# A nanobody on the strands and loops of an Ig-like domain

The surface this nanobody covers belongs to an Ig-like domain-containing protein from Actinomycetes. It consists of strands, where hydrophobic side chains lie among polar and acidic ones, and the loops beside them. All structures and outcomes here are computed, and none has been checked by experiment.

Target sequence: MPGDPEPRYVLNRITPTEWVINDQRYPENDPRHLVACVYEYAETEVEVVWLRDLPLAIRYSDAYQVLEDVARMQDSSRATRPIAIPHLPPLLAT

Starting nanobody: EVQLVESGGGVVQPGGSLRLSCAASGFTFSRYVMSWVRQAPGKGPEWVSSIVPSPDYTLYADSVKGRFTISRDNSKNTLYLQMNSLRPEDTALYYCARDPPSGRLGGYGVSSQGTLVTVSS

The two are predicted to dock like this:
């Protein structure tokens, strides 16, 4: 879509068989910047090492499908909702 | 079976340097993200640095960037942390970890010993 903001998640190739998925919301000095590392171990077979606790698969046919799953998981429930401020619990929470 | 063993800690003056090593066994080291985590006295764990299996991609906490260098040698199954320009606030127990901070594998990436680094004049 024209006018869309920069994508939150990006797939960056590091070597011919290795990629990382970065979360652009966080800078490189934050461990949350790295979401996943993706390795090609066979033609059309990649394996994922997740650095976030996501309920997603560890095997895919290619790295772009990993990116699509990450984006789909995070997109609709968080990108458009007002973030509840940390007042829940309020002043004497927990 | 899976084992991570750290070494290289010690006492050093401010401005000094140390190199930590973490020897891995029992898994395919060359396929995992490895990290260094530290825990200062009386504080919770703090992530320091991560390196992907290809050693060309590294991440650092802001508190250590420019002073610490993470590296790995996949042929020796060994992870390293070169710590330069050490400060008293770097005093902590340092551990290496596989797949941090991924929760589900949390008990996997910390050796039972850790290595103590004390920066003191």
């Amino acid at each position: 879509m024209p006018g869309d903001p920069e994508p939150r998640y990006v797939l960056n190739r590091i070597t011919p068989t290795e990629w990382v998925i970065n979360d652009q919301r966080y800078p490189e000095n934050d461990p949350r910047h790295l979401v996943a590392c993706v390795y090609e171990y066979a033609e059309t077979e990649v394996e994922v090492v997740w650095l976030r606790d996501l309920p997603l698969a560890i095997r895919y046919s290619d790295a772009y499908q990993v990116l699509e799953d990450v984006a789909r998981m995070q997109d609709s429930s968080r990108a458009t909702r007002p973030i509840a401020i940390p007042h829940l619990p309020p002043l004497l929470a927990t | 079976e899976v084992q991570l063993v750290e070494s290289g800690g010690g006492v050093v003056q401010p401005g000094g340097s140390l190199r930590l090593s973490c020897a891995a066994s029992g898994f395919t080291f060359s396929r995992y993200v490895m990290s260094w985590v530290r825990q200062a006295p009386g504080k919770g764990p703090e992530w320091v640095s991560s390196i992907v299996p290809s050693p060309d991609y590294t991440l650092y906490a802001d508190s250590v960037k420019g002073r610490f260098t993470i590296s790995r040698d996949n042929s020796k199954n060994t992870l390293y942390l070169q710590m330069n320009s050490l400060r008293p606030e770097d005093t902590a127990l340092y551990y290496c970890a596989r797949d941090p901070p991924s929760g589900r594998l949390g008990g996997y990436g910390v050796s039972s010993q850790g290595t103590l680094v004390t920066v003191s004049s």

Numbering is sequential along each chain rather than by an antibody scheme. Each variant is made from the template, the best design so far, and compared with it.

## CDR1 and its neighbours

At the outset, binder Arg31 and Val33, from the first binding loop (CDR1), meet target Glu47 and Leu51. In CDR2, Val52, Pro53 and Tyr57 lie on the target's strands, while binder Trp47, Leu59 and Asp62 cover the target from Glu28 to Pro31.

The first variant changes arginine 31 to serine, tyrosine 32 to aspartate and proline 100 to tryptophan. Predicted binding is essentially unchanged. The pose shifts, and position 31 loses its salt bridge to target Glu47 and its backbone hydrogen bond to target Tyr39. Binder Asp32 finds no steady partner, and Trp100 only grazes target Leu51. The salt bridge appears dispensable, at least in this combination.

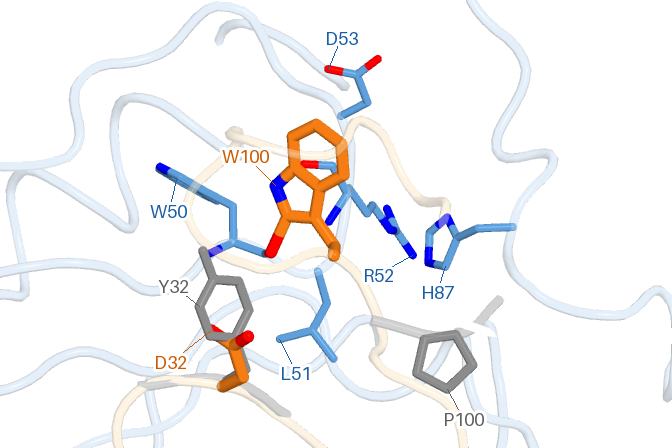
Proline 100 to tryptophan and tyrosine 32 to aspartate near target Trp50 to Asp53, with old side chains gray, new ones orange and target residues blue. Here and below, any dashes link polar atoms that lie close in one sampled model; the text goes by what most predictions agree on, which may be fewer bonds.

With arginine 31 to valine, serine 54 to tyrosine and tyrosine 57 to isoleucine, predicted binding is greatly reduced. No reliable pose emerges. Binder Tyr57 normally rests against target Ile14 and Val20 and hydrogen-bonds to Asn22, so its loss may contribute, although the three mutations cannot be separated.

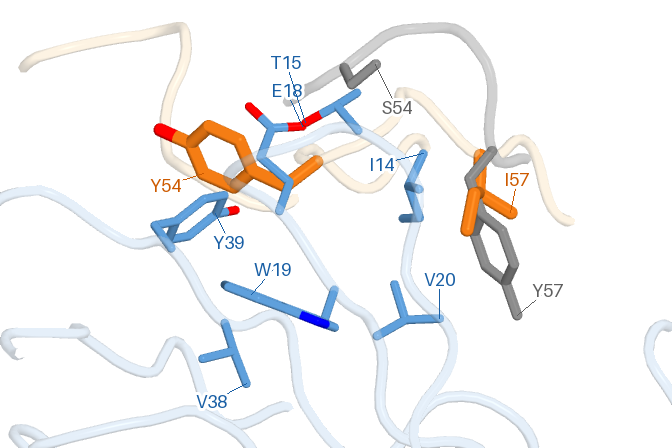
Tyrosine 57 to isoleucine and serine 54 to tyrosine, overlaid on the template pose near target Ile14, Glu18 and Val20.

Combining arginine 31 to glutamate, aspartate 99 to lysine and proline 100 to threonine reduces predicted binding. The nanobody's placement becomes uncertain. Binder Glu31 could repel target Glu47, but the charge reversal at position 99 may also matter.

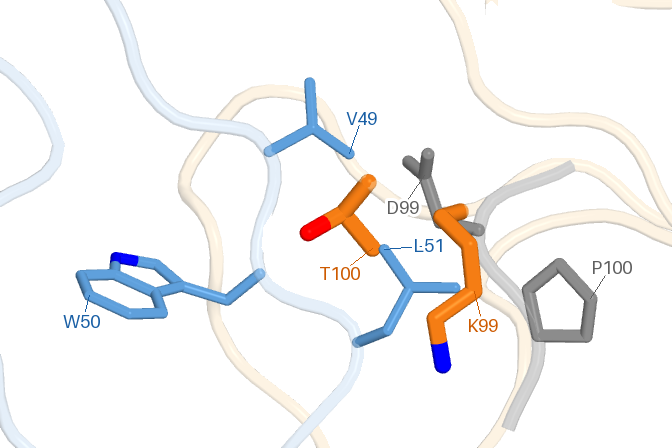
Aspartate 99 to lysine and proline 100 to threonine, overlaid on the template pose near target Val49, Trp50 and Leu51.

Mutating valine 33 to phenylalanine makes the modelled interface deteriorate sharply. Valine fits against target Leu51, whereas the variant has no dependable pose, suggesting too little room for an aromatic ring.

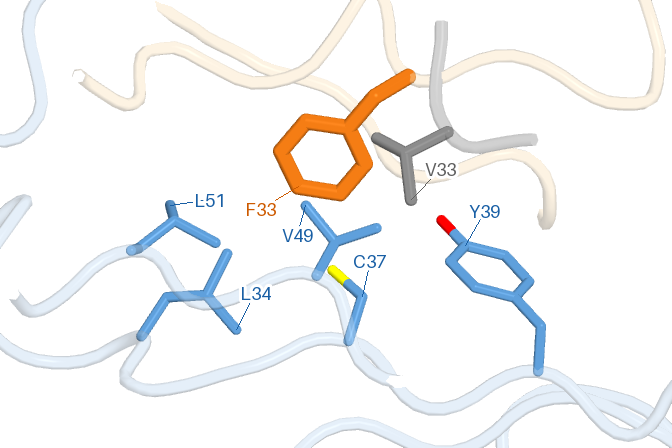
Valine 33 to phenylalanine among target Leu34, Cys37, Val49 and Leu51.

## CDR2 and the surrounding contacts

The variant with proline 53 to valine is predicted to bind more weakly. Proline lies against target Tyr39, and without it the complex is poorly defined. Its ring probably both complements the aromatic face and holds the turn in shape.

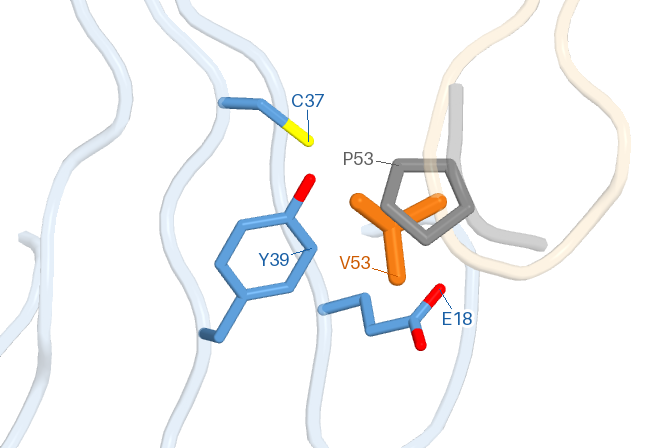
Proline 53 to valine, overlaid on the template pose beside target Glu18, Cys37 and Tyr39.

Changing aspartate 56 to histidine greatly improves predicted binding. Aspartate has no lasting contact, but in a shifted pose histidine lies against target Thr15 and hydrogen-bonds to Glu18. A hydrogen-bond donor plausibly suits this acidic spot better than another carboxylate. This variant becomes the template.

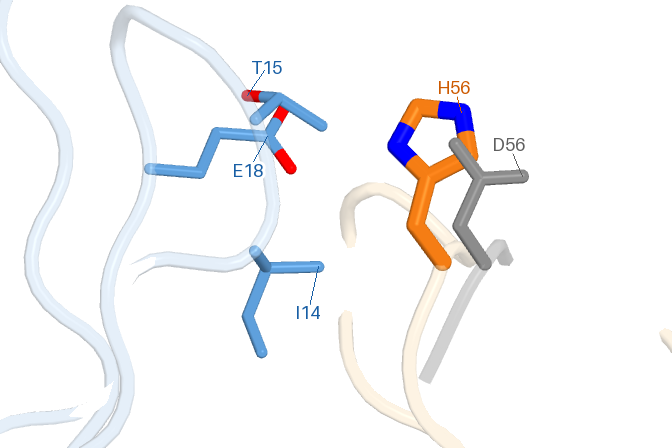
Aspartate 56 to histidine near target Ile14, Thr15 and Glu18, with the old binder overlaid on the new pose.

On this template, proline 53 to valine greatly reduces predicted binding. The pose moves, the contact with target Tyr39 disappears, and binder His56 loses its hydrogen bond to target Glu18. The proline therefore seems to position its neighbours too.

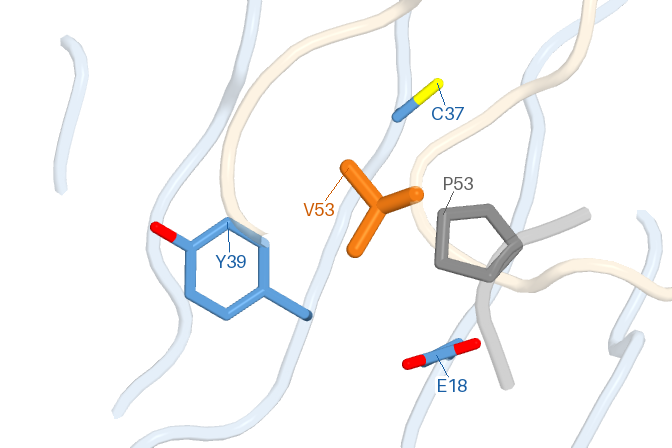
Proline 53 to valine beside target Glu18, Cys37 and Tyr39.

In CDR3, serine 102 to tyrosine leaves predicted binding about the same. Serine only brushes the target, whereas tyrosine settles on target Pro31 and Arg32 as the pose shifts. Binder Arg104 also gains a backbone hydrogen bond with target Leu51. The contacts do not explain the lack of benefit, and the mutation is not kept.

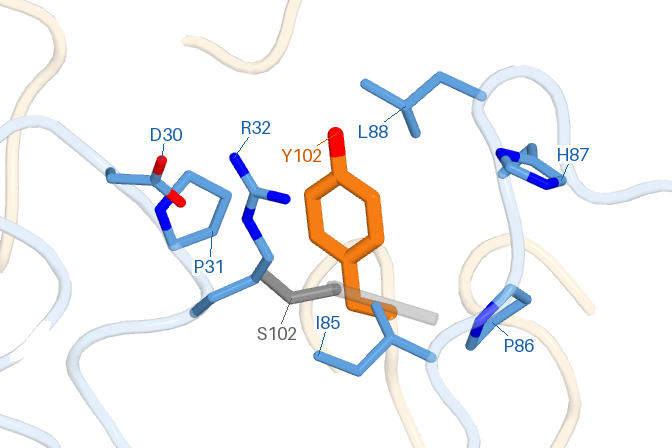
Serine 102 to tyrosine near target Asp30, Pro31 and Arg32.

With serine 54 to threonine, the nanobody is predicted to bind much more weakly. The hydrogen bond to target Glu18 survives, and threonine adds packing against that residue. The pose shifts, perhaps to accommodate the methyl group, but the contacts alone do not account for so large a loss.

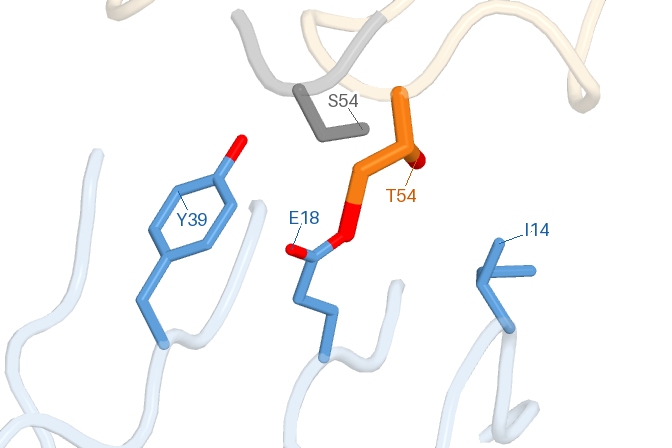
Serine 54 to threonine beside target Ile14, Glu18 and Tyr39.

When arginine 31 to threonine, tyrosine 57 to leucine and proline 101 to leucine come together, the modelled interface deteriorates severely. No convincing pose remains. The variant removes both the partner of target Glu47 and the ring that now spans target Ile14, Val20 and Leu34, so the cause is not isolated.

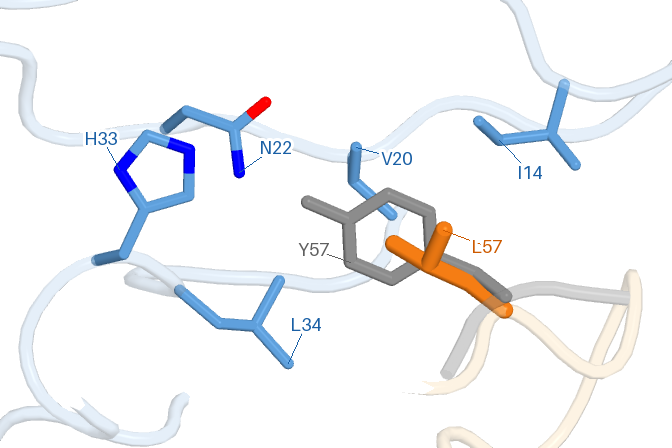
Tyrosine 57 to leucine, overlaid on the template pose near target Ile14, Val20, Asn22 and Leu34.

The single mutation tyrosine 57 to lysine greatly reduces predicted binding. The nanobody cannot be placed reliably. A flexible, charged side chain is probably a poor substitute for a ring on this largely hydrophobic patch.

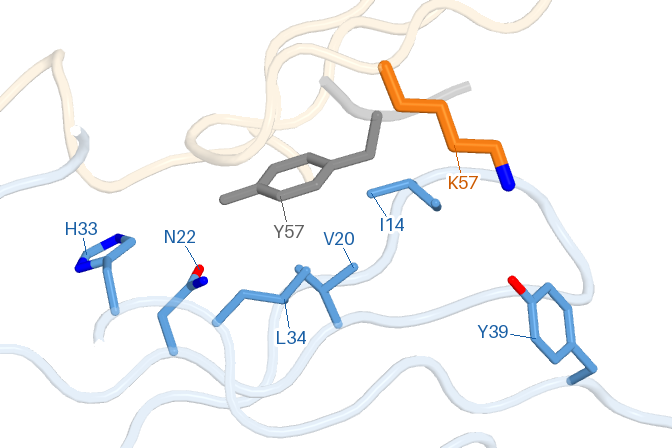
Tyrosine 57 to lysine among target Ile14, Val20, Asn22 and Leu34.

For tyrosine 57 to proline, predicted binding is also much reduced, and the pose is again unresolved. Proline lacks tyrosine's reach and its hydroxyl for target Asn22, and may distort the backbone.

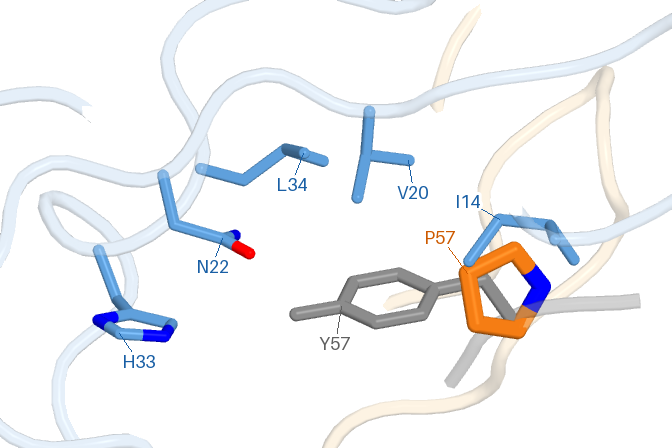
Tyrosine 57 to proline, overlaid on the template pose near target Ile14, Val20 and Asn22.

## CDR3 and the wider interface

With proline 100 to aspartate, leucine 105 to glycine and glycine 109 to leucine, the modelled interface improves. None of these positions makes a firm contact before or after, although Gly105 skims target Pro82 to Ala84. The pose shifts, however, and binder Pro101 comes to rest against target Leu51 and Arg52. The benefit may be indirect, through a reshaped CDR3, and cannot be assigned to one mutation. All three enter the template.

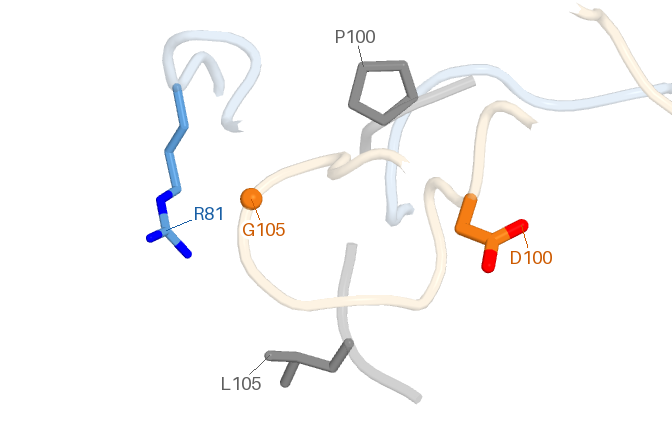
Leucine 105 to glycine and proline 100 to aspartate, shown with target Arg81 and the old binder overlaid on the new pose.

A variant carrying serine 54 to tyrosine, leucine 59 to isoleucine and tyrosine 108 to isoleucine is predicted to bind far more weakly. It has no well-defined pose. In the template, Ser54 meets target Glu18 and Tyr39, Leu59 meets target Glu28, and Tyr108 meets target Ile83. Crowding at position 54 would fit the threonine result, but any of the three could contribute.

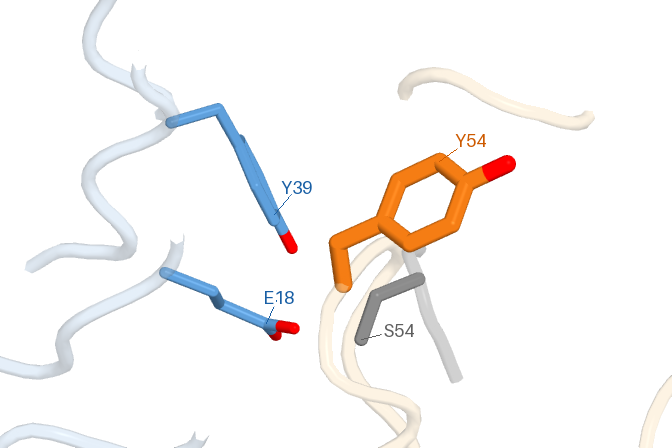
Serine 54 to tyrosine, overlaid on the template pose beside target Glu18 and Tyr39.

Mutating proline 101 to glycine reduces predicted binding. Packing against target Trp50, Leu51 and Arg52 gives way to a glancing contact with Asp53. In the altered pose, binder Val37 and Val110 reach target Leu88, and binder Tyr108 reaches target Pro86. These gains apparently do not replace the proline's surface or rigidity.

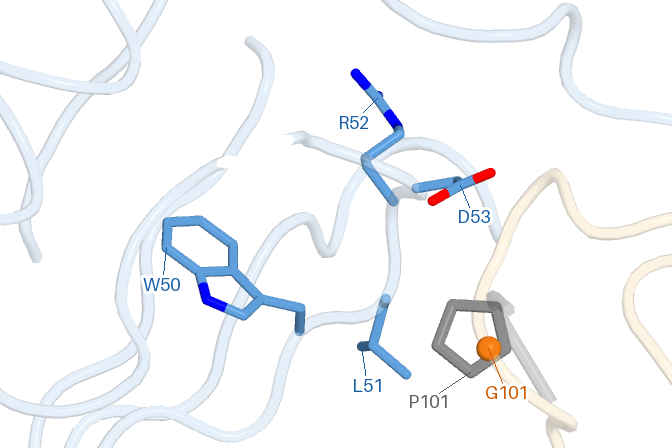
Proline 101 to glycine alongside target Trp50 to Asp53.

In CDR2, valine 52 to tryptophan causes the modelled interface to deteriorate sharply. Valine sits against target Cys37, where an indole is probably too large, and no trustworthy pose is found.

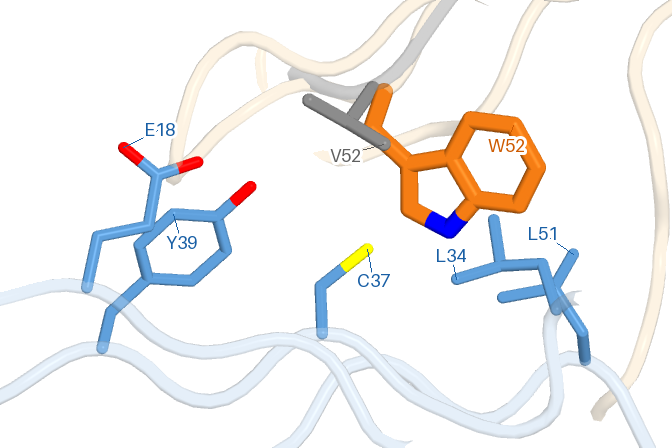
Valine 52 to tryptophan, overlaid on the template pose near target Leu34, Cys37 and Tyr39.

Together, serine 54 to arginine, leucine 59 to aspartate and tyrosine 108 to methionine greatly reduce predicted binding. The arrangement of the complex is uncertain. Arginine may be too bulky despite complementing the charge of target Glu18, and aspartate could repel target Glu28.

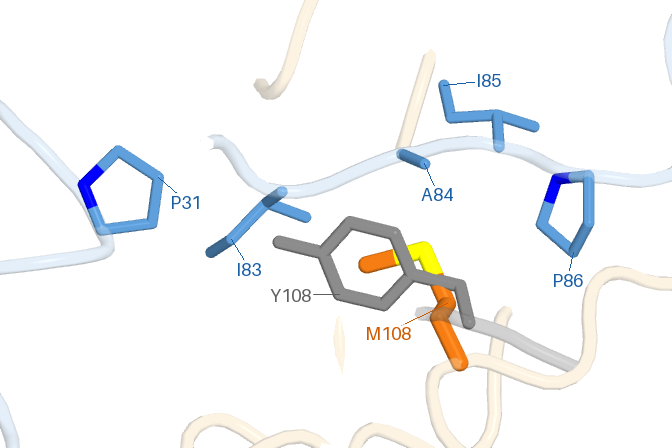
Tyrosine 108 to methionine, overlaid on the template pose near target Pro31 and Ile83 to Pro86.

With glycine 107 to tryptophan, the nanobody is predicted to bind more weakly. Neither residue touches the target consistently, so contacts offer no explanation, though the loop may need glycine's flexibility.

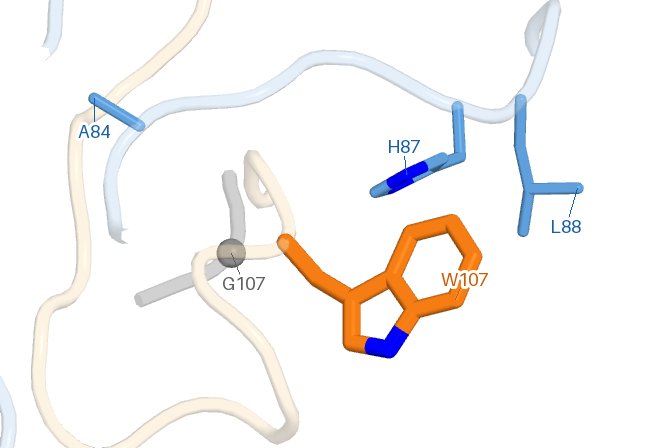
Glycine 107 to tryptophan, shown with target Ala84, His87 and Leu88.

Combining tyrosine 57 to isoleucine, tyrosine 108 to valine and valine 110 to tyrosine greatly reduces predicted binding. No settled pose emerges. Losing Tyr57 may suffice, given the single mutations there, but the contact with target Ile83 is also at stake.

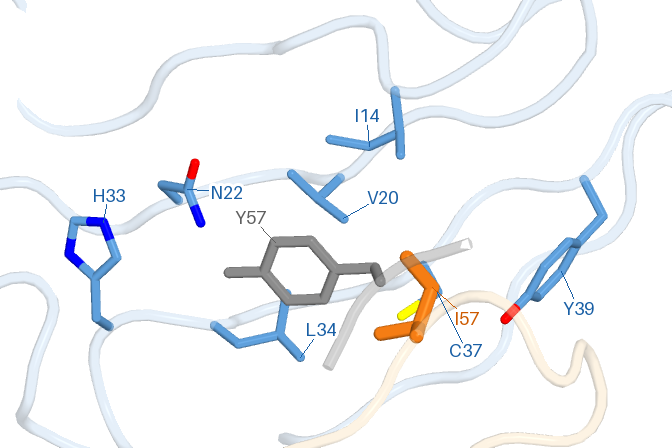
Tyrosine 57 to isoleucine among target Ile14, Val20, Asn22 and Leu34.

## The interface as a whole

The best design carries aspartate 56 to histidine, proline 100 to aspartate, leucine 105 to glycine and glycine 109 to leucine. It is predicted to bind much more tightly than the starting nanobody, and its interface is modelled with confidence.

Final nanobody: EVQLVESGGGVVQPGGSLRLSCAASGFTFSRYVMSWVRQAPGKGPEWVSSIVPSPHYTLYADSVKGRFTISRDNSKNTLYLQMNSLRPEDTALYYCARDDPSGRGGGYLVSSQGTLVTVSS

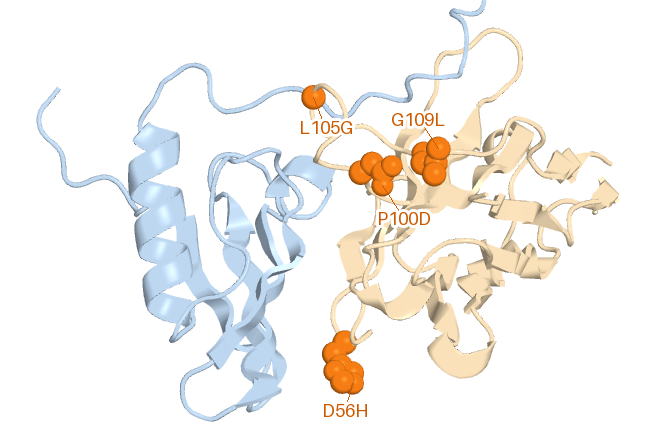
The final complex, with the target pale blue, the binder pale orange and side chains that differ from the start as orange spheres.

The predictions favor a closely fitted CDR2. Binder Tyr57 covers target Ile14, Val20 and Leu34 while hydrogen-bonding to Asn22. Binder His56 and the small Ser54 share target Glu18, and binder Pro53 rests on target Tyr39. Compact valines at binder positions 33 and 52 suit target Leu51 and Cys37, and CDR3 does best when it presents Pro101 to target Trp50 through Arg52.

Around this core, binder Trp47, Leu59 and Asp62 cover target Glu28 to Pro31, while binder Gln39, Pro45 and Tyr108 meet the target between Ile83 and Leu91. None of these is tested alone. The salt bridge from binder Arg31 appears less important than the core.

The predictions disfavor extra bulk at binder positions 33, 52, 54 and 107, an aspartate at 56, and the loss of Pro53, Tyr57 or Pro101. Added contacts do not by themselves improve predicted binding, and this surface seems to reward side chains that fit while keeping their neighbours in place.